Designing a nanobody against an archaeal prolyl isomerase

A loop phenylalanine, with its broad aromatic ring, is the most distinctive residue of this site on peptidyl-prolyl cis-trans isomerase C from Archaea. Every structure and binding effect described here is computed, not measured.

Target sequence: MVQCNASHILVGSMAEAHELIERIKSGEDFEALARKHSICPSGKDGGKLGWFGKGQMVPPFEKAAFAGKEGEVVGPVKTQFGWHVIRINGKK

Starting nanobody: QLQLVESGGGLVQAGGSLRLSCTASGSYTWMGWFRQGPGKEREFVAYIVEDRDRTYYADSVKGRFTISRDNAKNTLYLQMNSLKSEDTAVYYCAASKSVSLSGTVWGKGTRVTVSS

Numbering runs sequentially along each chain and follows no antibody scheme. All changes are in the nanobody, and each round is compared with the working design, the best so far. The starting nanobody cannot be placed reliably on the target.

1. Trp30Ile, Arg54Lys and Thr104Trp together are predicted to be helpful, and all are kept. A defined complex appears, with Ile30 against target Ile39 and Pro41, and Trp104 against target Phe81. Lys54 has no consistent partner. Covering these nonpolar side chains plausibly anchors the nanobody, though no single change can take the credit.

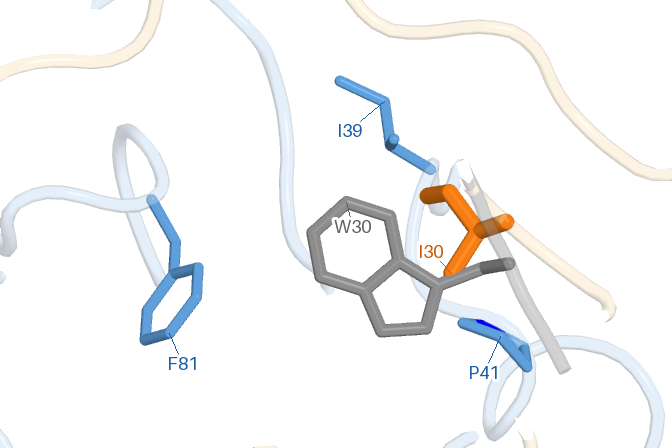
Trp30Ile near target Ile39, Pro41 and Phe81, with the old side chain gray, the new one orange and target residues blue. These views use one predicted model apiece and draw its polar contacts as dashes; the text counts only contacts that most of the models share.

2. Val99Thr with Trp104Thr gives a large predicted loss. Val99 had rested on target Pro41 and Ser42, and Trp104 on target Phe81; the variant has no dependable placement. Removing the indole or adding a hydroxyl beside the proline could each weaken nonpolar packing.

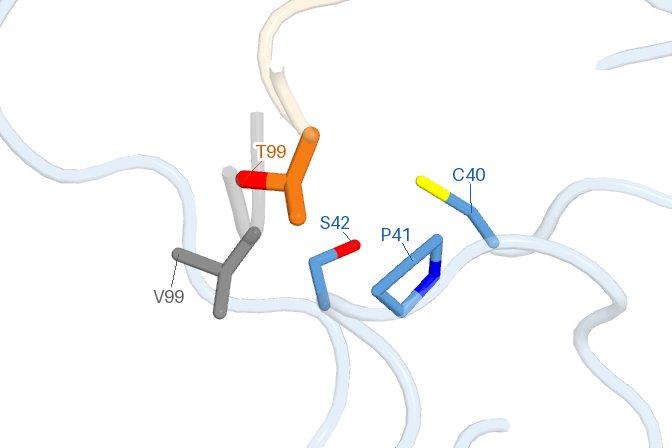
Val99Thr beside target Cys40, Pro41 and Ser42.

3. Tyr56Met alone is a predicted gain and joins the working design. Tyrosine touched only target Ile39, whereas methionine also reaches Val11 and Gly12, perhaps because a flexible chain follows this surface better than a ring. Nanobody Val49 now meets target Ile39 too. Target Lys44 switches its salt bridge from nanobody Glu50 to Asp51 and gains contact with nanobody Arg52.

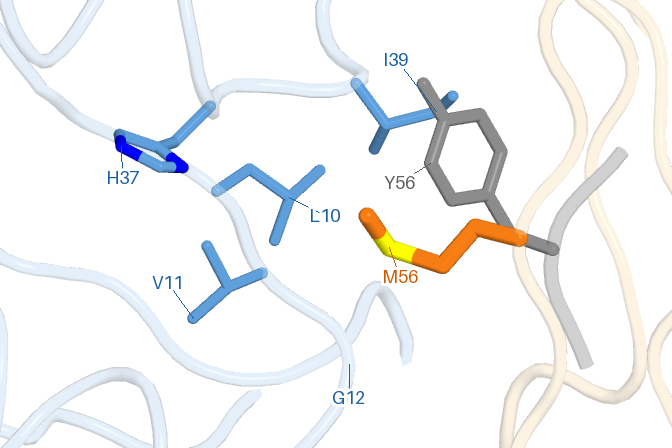
Tyr56Met with target Val11, Gly12 and Ile39.

4. Tyr47Leu plus Val99Phe is predicted to be very harmful, leaving no credible complex. Tyr47 had touched target Ile39 and Phe81 and hydrogen-bonded to the latter's backbone, which a leucine side chain cannot do. Val99 had lain against target Pro41, its backbone bonded to target Ser42, an arrangement that a bulky ring may disturb.

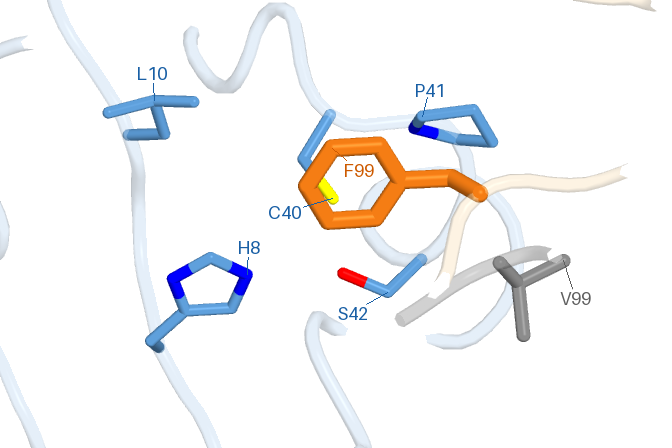
Val99Phe, overlaid on the earlier design's pose, near target Pro41 and Ser42.

5. Val49Leu is predicted to be harmless but no improvement, so valine stays. Either side chain sits against target Ile39. Nanobody Lys54 gains a hydrogen bond to the backbone of target Ser38, while nanobody Asp51 and Arg52 let go of target Lys44, and these shifts may cancel.

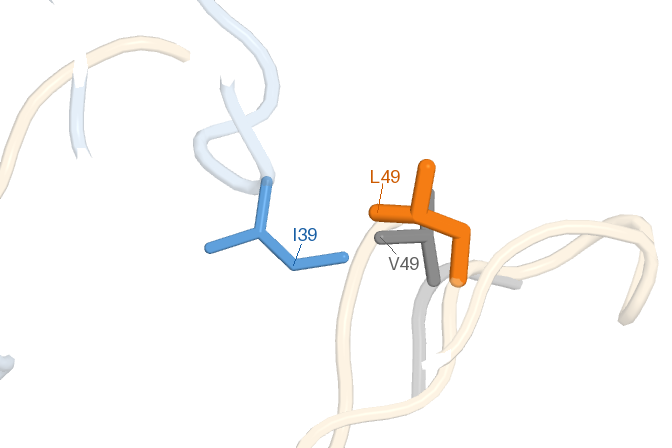
Val49Leu next to target Ile39.

6. Ile30Phe, Tyr47Ile, Asp51Ala and Ser98Gly bring a large predicted loss, and the binding mode becomes uncertain. The old residues had supplied packing against target Ile39, Pro41 and Phe81, plus the salt bridge to target Lys44. Ser98 only grazed the proline, but glycine could loosen its loop. The blame cannot be divided.

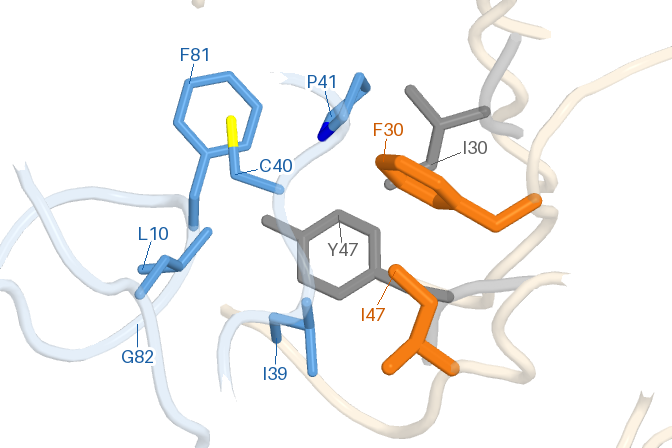
Ile30Phe and Tyr47Ile around target Ile39, Pro41 and Phe81.

7. Val99Tyr, Leu101Asp, Ser102Thr and Trp104Tyr are predicted to be strongly harmful, with no reliable complex. Leu101 had nestled among target His8, Phe61, Phe81 and His84, where burying a carboxylate should be costly. That makes aspartate a reasonable suspect, although the side chains facing target Pro41 and Phe81 from positions 99 and 104 change as well.

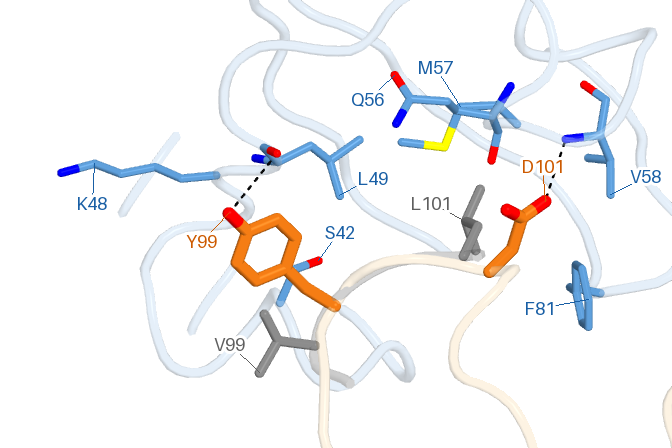
Val99Tyr and Leu101Asp with target Ser42, Leu49, Met57 and Phe81.

8. Thr29Ile, Tyr47Ile, Thr55Ile and Ser100Thr yield a predicted gain and are carried forward. Ile29 offers target Pro41 a more hydrophobic partner, and Thr100 settles against target Met57, which serine only brushed. Position 55 stays marginal. Ile47 keeps target Ile39 but gives up Phe81, and nanobody Ile30 loses target Ile39. Nanobody Lys54 gains hydrogen bonds to the target backbone at Arg35 and Ser38, which may help offset those losses.

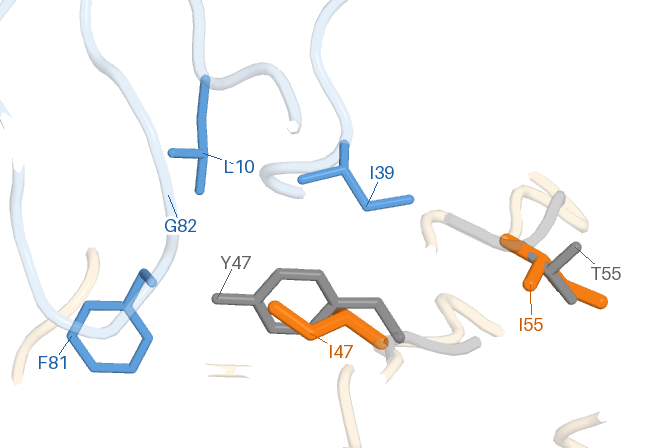
Tyr47Ile and Thr55Ile near target Leu10, Ile39 and Phe81.

9. With Ile30Leu, Val49Thr, Arg52Tyr and Lys54Gln, the predicted loss is large and the nanobody has no clear position. Lys54 had bonded to the target backbone at Arg35, Lys36 and Ser38, and nanobody Arg52 at Arg35. Exposed carbonyls at the end of a helix suit positive side chains, so removing both charges may matter. So may the altered side chains facing target Pro41 and Ile39.

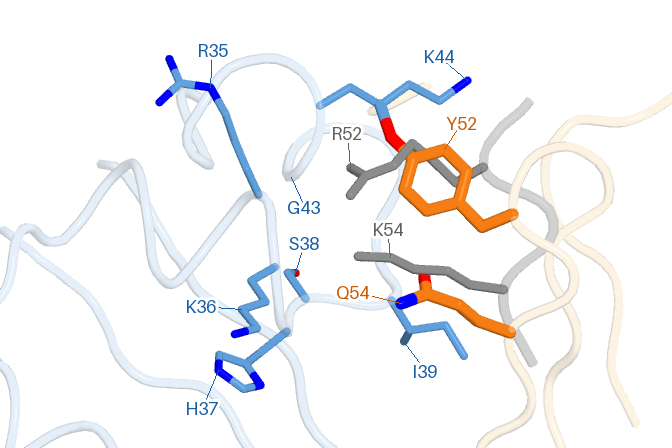
Lys54Gln and Arg52Tyr by target Arg35, Lys36, Ser38 and Lys44.

10. Arg52Glu and Lys54Leu are predicted to be very harmful, and no convincing complex forms. A leucine side chain cannot donate lysine's hydrogen bonds, and glutamate would bring negative charge toward the same carbonyls. Any attraction to nearby target Lys44 appears insufficient.

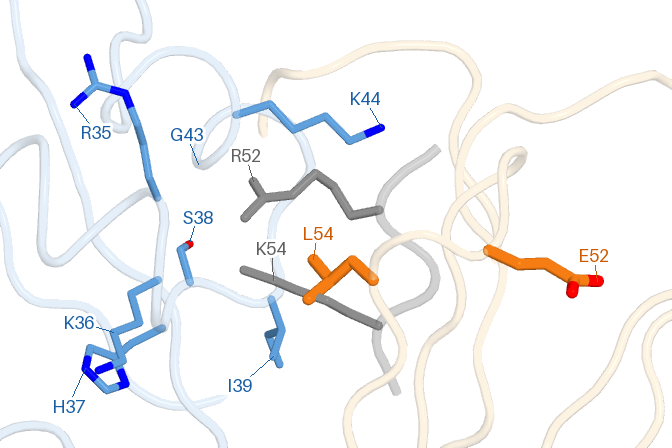
Lys54Leu and Arg52Glu with target Arg35, Ser38 and Lys44.

11. Lys54Arg and Met56Tyr, both returns to starting residues, produce a large predicted loss. The defined placement disappears, including methionine's fit over target Val11, Gly12 and Ile39. Round 3 already favors methionine over tyrosine, so arginine's share is unclear.

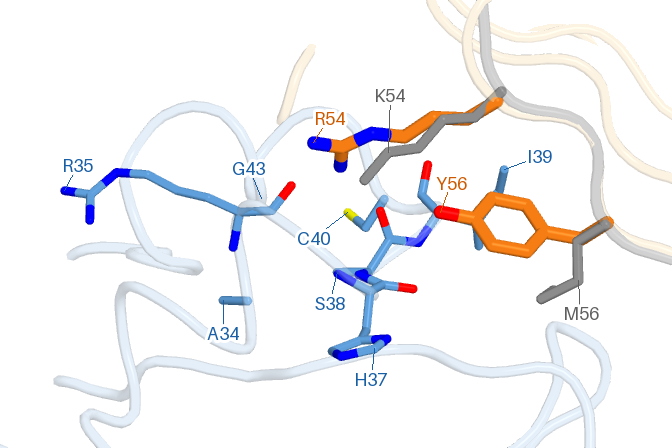
Met56Tyr and Lys54Arg, overlaid on the earlier design's pose, near target Arg35, Ser38 and Ile39.

12. Pairing Lys54Arg with Trp104Thr is predicted to be severely harmful, leaving the complex unresolved. Arginine keeps the charge, but its flat guanidinium may fit the carbonyls less well than lysine's compact tip. Losing the tryptophan on target Phe81, as in round 2, could equally explain the result.

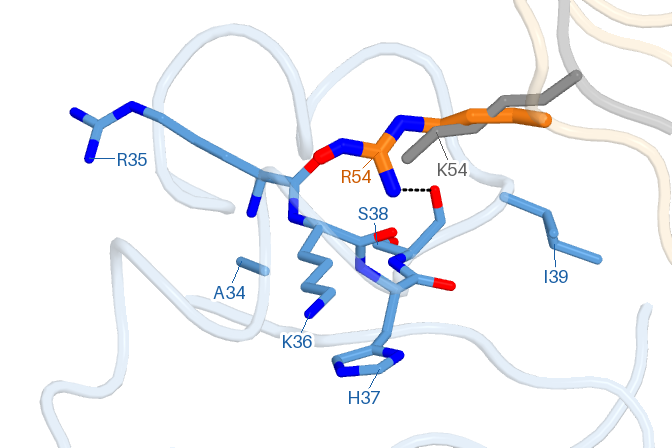
Lys54Arg beside target Arg35, Lys36 and Ser38.

13. Lys97Arg and Val99Thr are predicted to be helpful, and both enter the working design. Position 97 has no lasting target contact before or after. Thr99 keeps valine's branched shape and its contact with target Pro41, and adds a main-chain hydrogen bond to target Ser42. Either change could be responsible, but tolerance of threonine here points toward Trp104Thr as the problem in round 2.

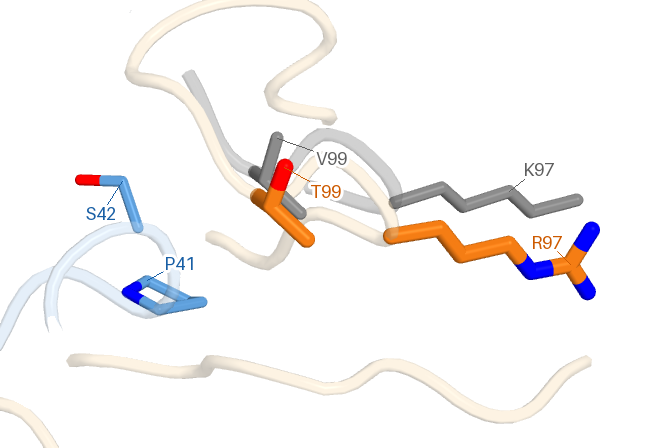
Val99Thr and Lys97Arg with target Pro41 and Ser42.

14. Ile47Tyr by itself is a predicted loss, so isoleucine stays. Tyrosine retains target Ile39 and recovers both the packing and the backbone hydrogen bond with target Phe81. The contacts do not explain this outcome, a reminder that more of them need not mean a better design.

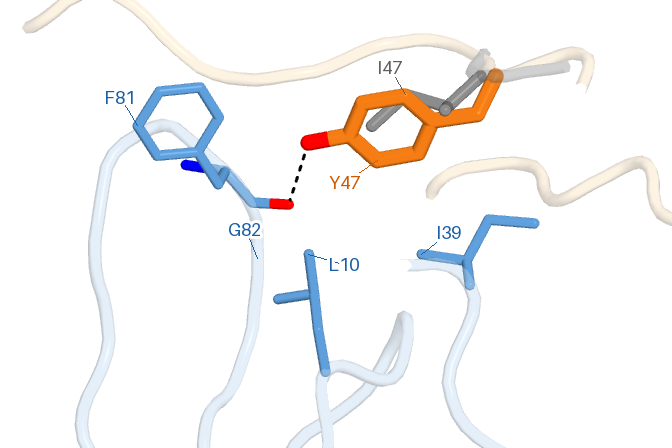
Ile47Tyr near target Ile39, Phe81 and Gly82.

15. Met56Trp is predicted to be highly harmful, with no trustworthy placement. The rigid indole probably cannot fit where methionine lies along target Val11, Gly12 and Ile39. Both aromatic residues tried here fare worse than the slender thioether.

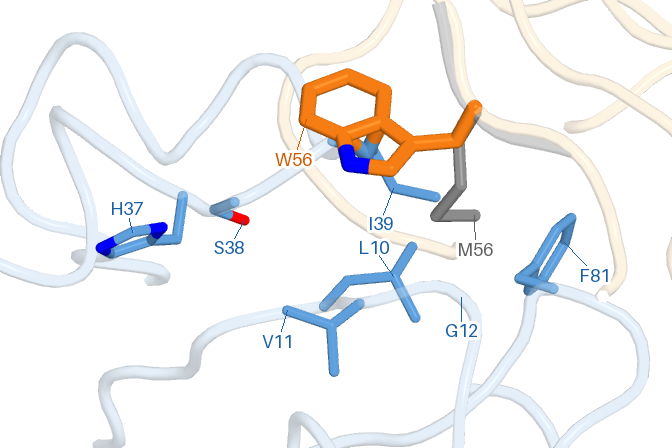
Met56Trp among target Val11, Gly12, His37 and Ile39.

16. Ile29Tyr with Thr99Trp causes a large predicted loss, although a defined complex remains. Tyr29 only skims target Pro41, and Trp99 touches target Pro41 and Ser42 without the main-chain hydrogen bond. Nanobody Thr100 and Leu101 lose target Leu49 and Phe81 respectively, suggesting that the extra bulk displaces their loop.

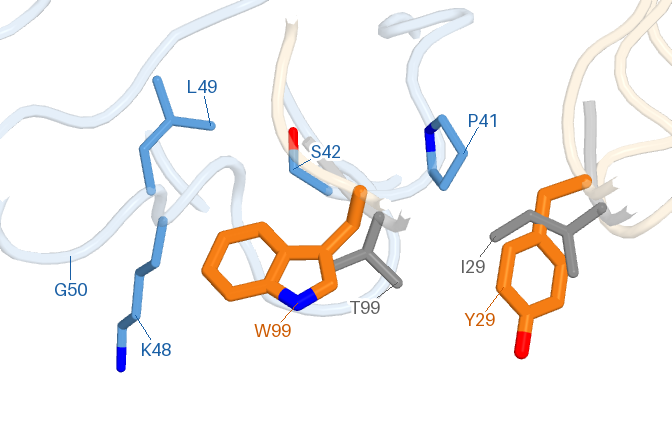
Thr99Trp and Ile29Tyr by target Pro41, Ser42 and Leu49.

The best design overall comes from round 13, a large predicted gain over the start with a confidently modelled interface. It carries Thr29Ile, Trp30Ile, Tyr47Ile, Arg54Lys, Thr55Ile, Tyr56Met, Lys97Arg, Val99Thr, Ser100Thr and Thr104Trp.

Final nanobody: QLQLVESGGGLVQAGGSLRLSCTASGSYIIMGWFRQGPGKEREFVAIIVEDRDKIMYADSVKGRFTISRDNAKNTLYLQMNSLKSEDTAVYYCAASRSTTLSGWVWGKGTRVTVSS

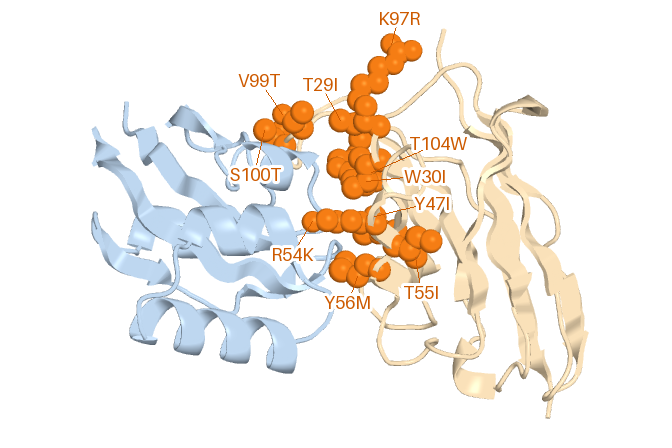
The whole final complex, target pale blue and nanobody pale orange, with side chains that differ from the start as orange spheres.

The predictions favor a binder that covers target Ile39 and Pro41 with modest, mostly aliphatic side chains: Ile47, Val49 and Met56 around the isoleucine, and Ile29, Ile30 and Thr99 around the proline. Single changes support methionine at 56 and isoleucine at 47, and allow leucine at 49; the other preferences rest on grouped changes or modelled contacts.

Target Phe81 takes larger hydrophobic partners, namely nanobody Phe34, Phe44, Leu101 and Trp104, while nanobody Arg42 and Trp106 engage neighboring target Gln80. The favored polar contacts are largely to the target's backbone, from nanobody Lys54 to the helix end around Arg35 to Ser38, and from the main chain of position 99 to Ser42. On the nanobody, the predictions argue against aromatic rings at 47, 56 and 99 and, less directly, against a charge at 101, a small residue at 104, or removing the positive charges at 52 and 54.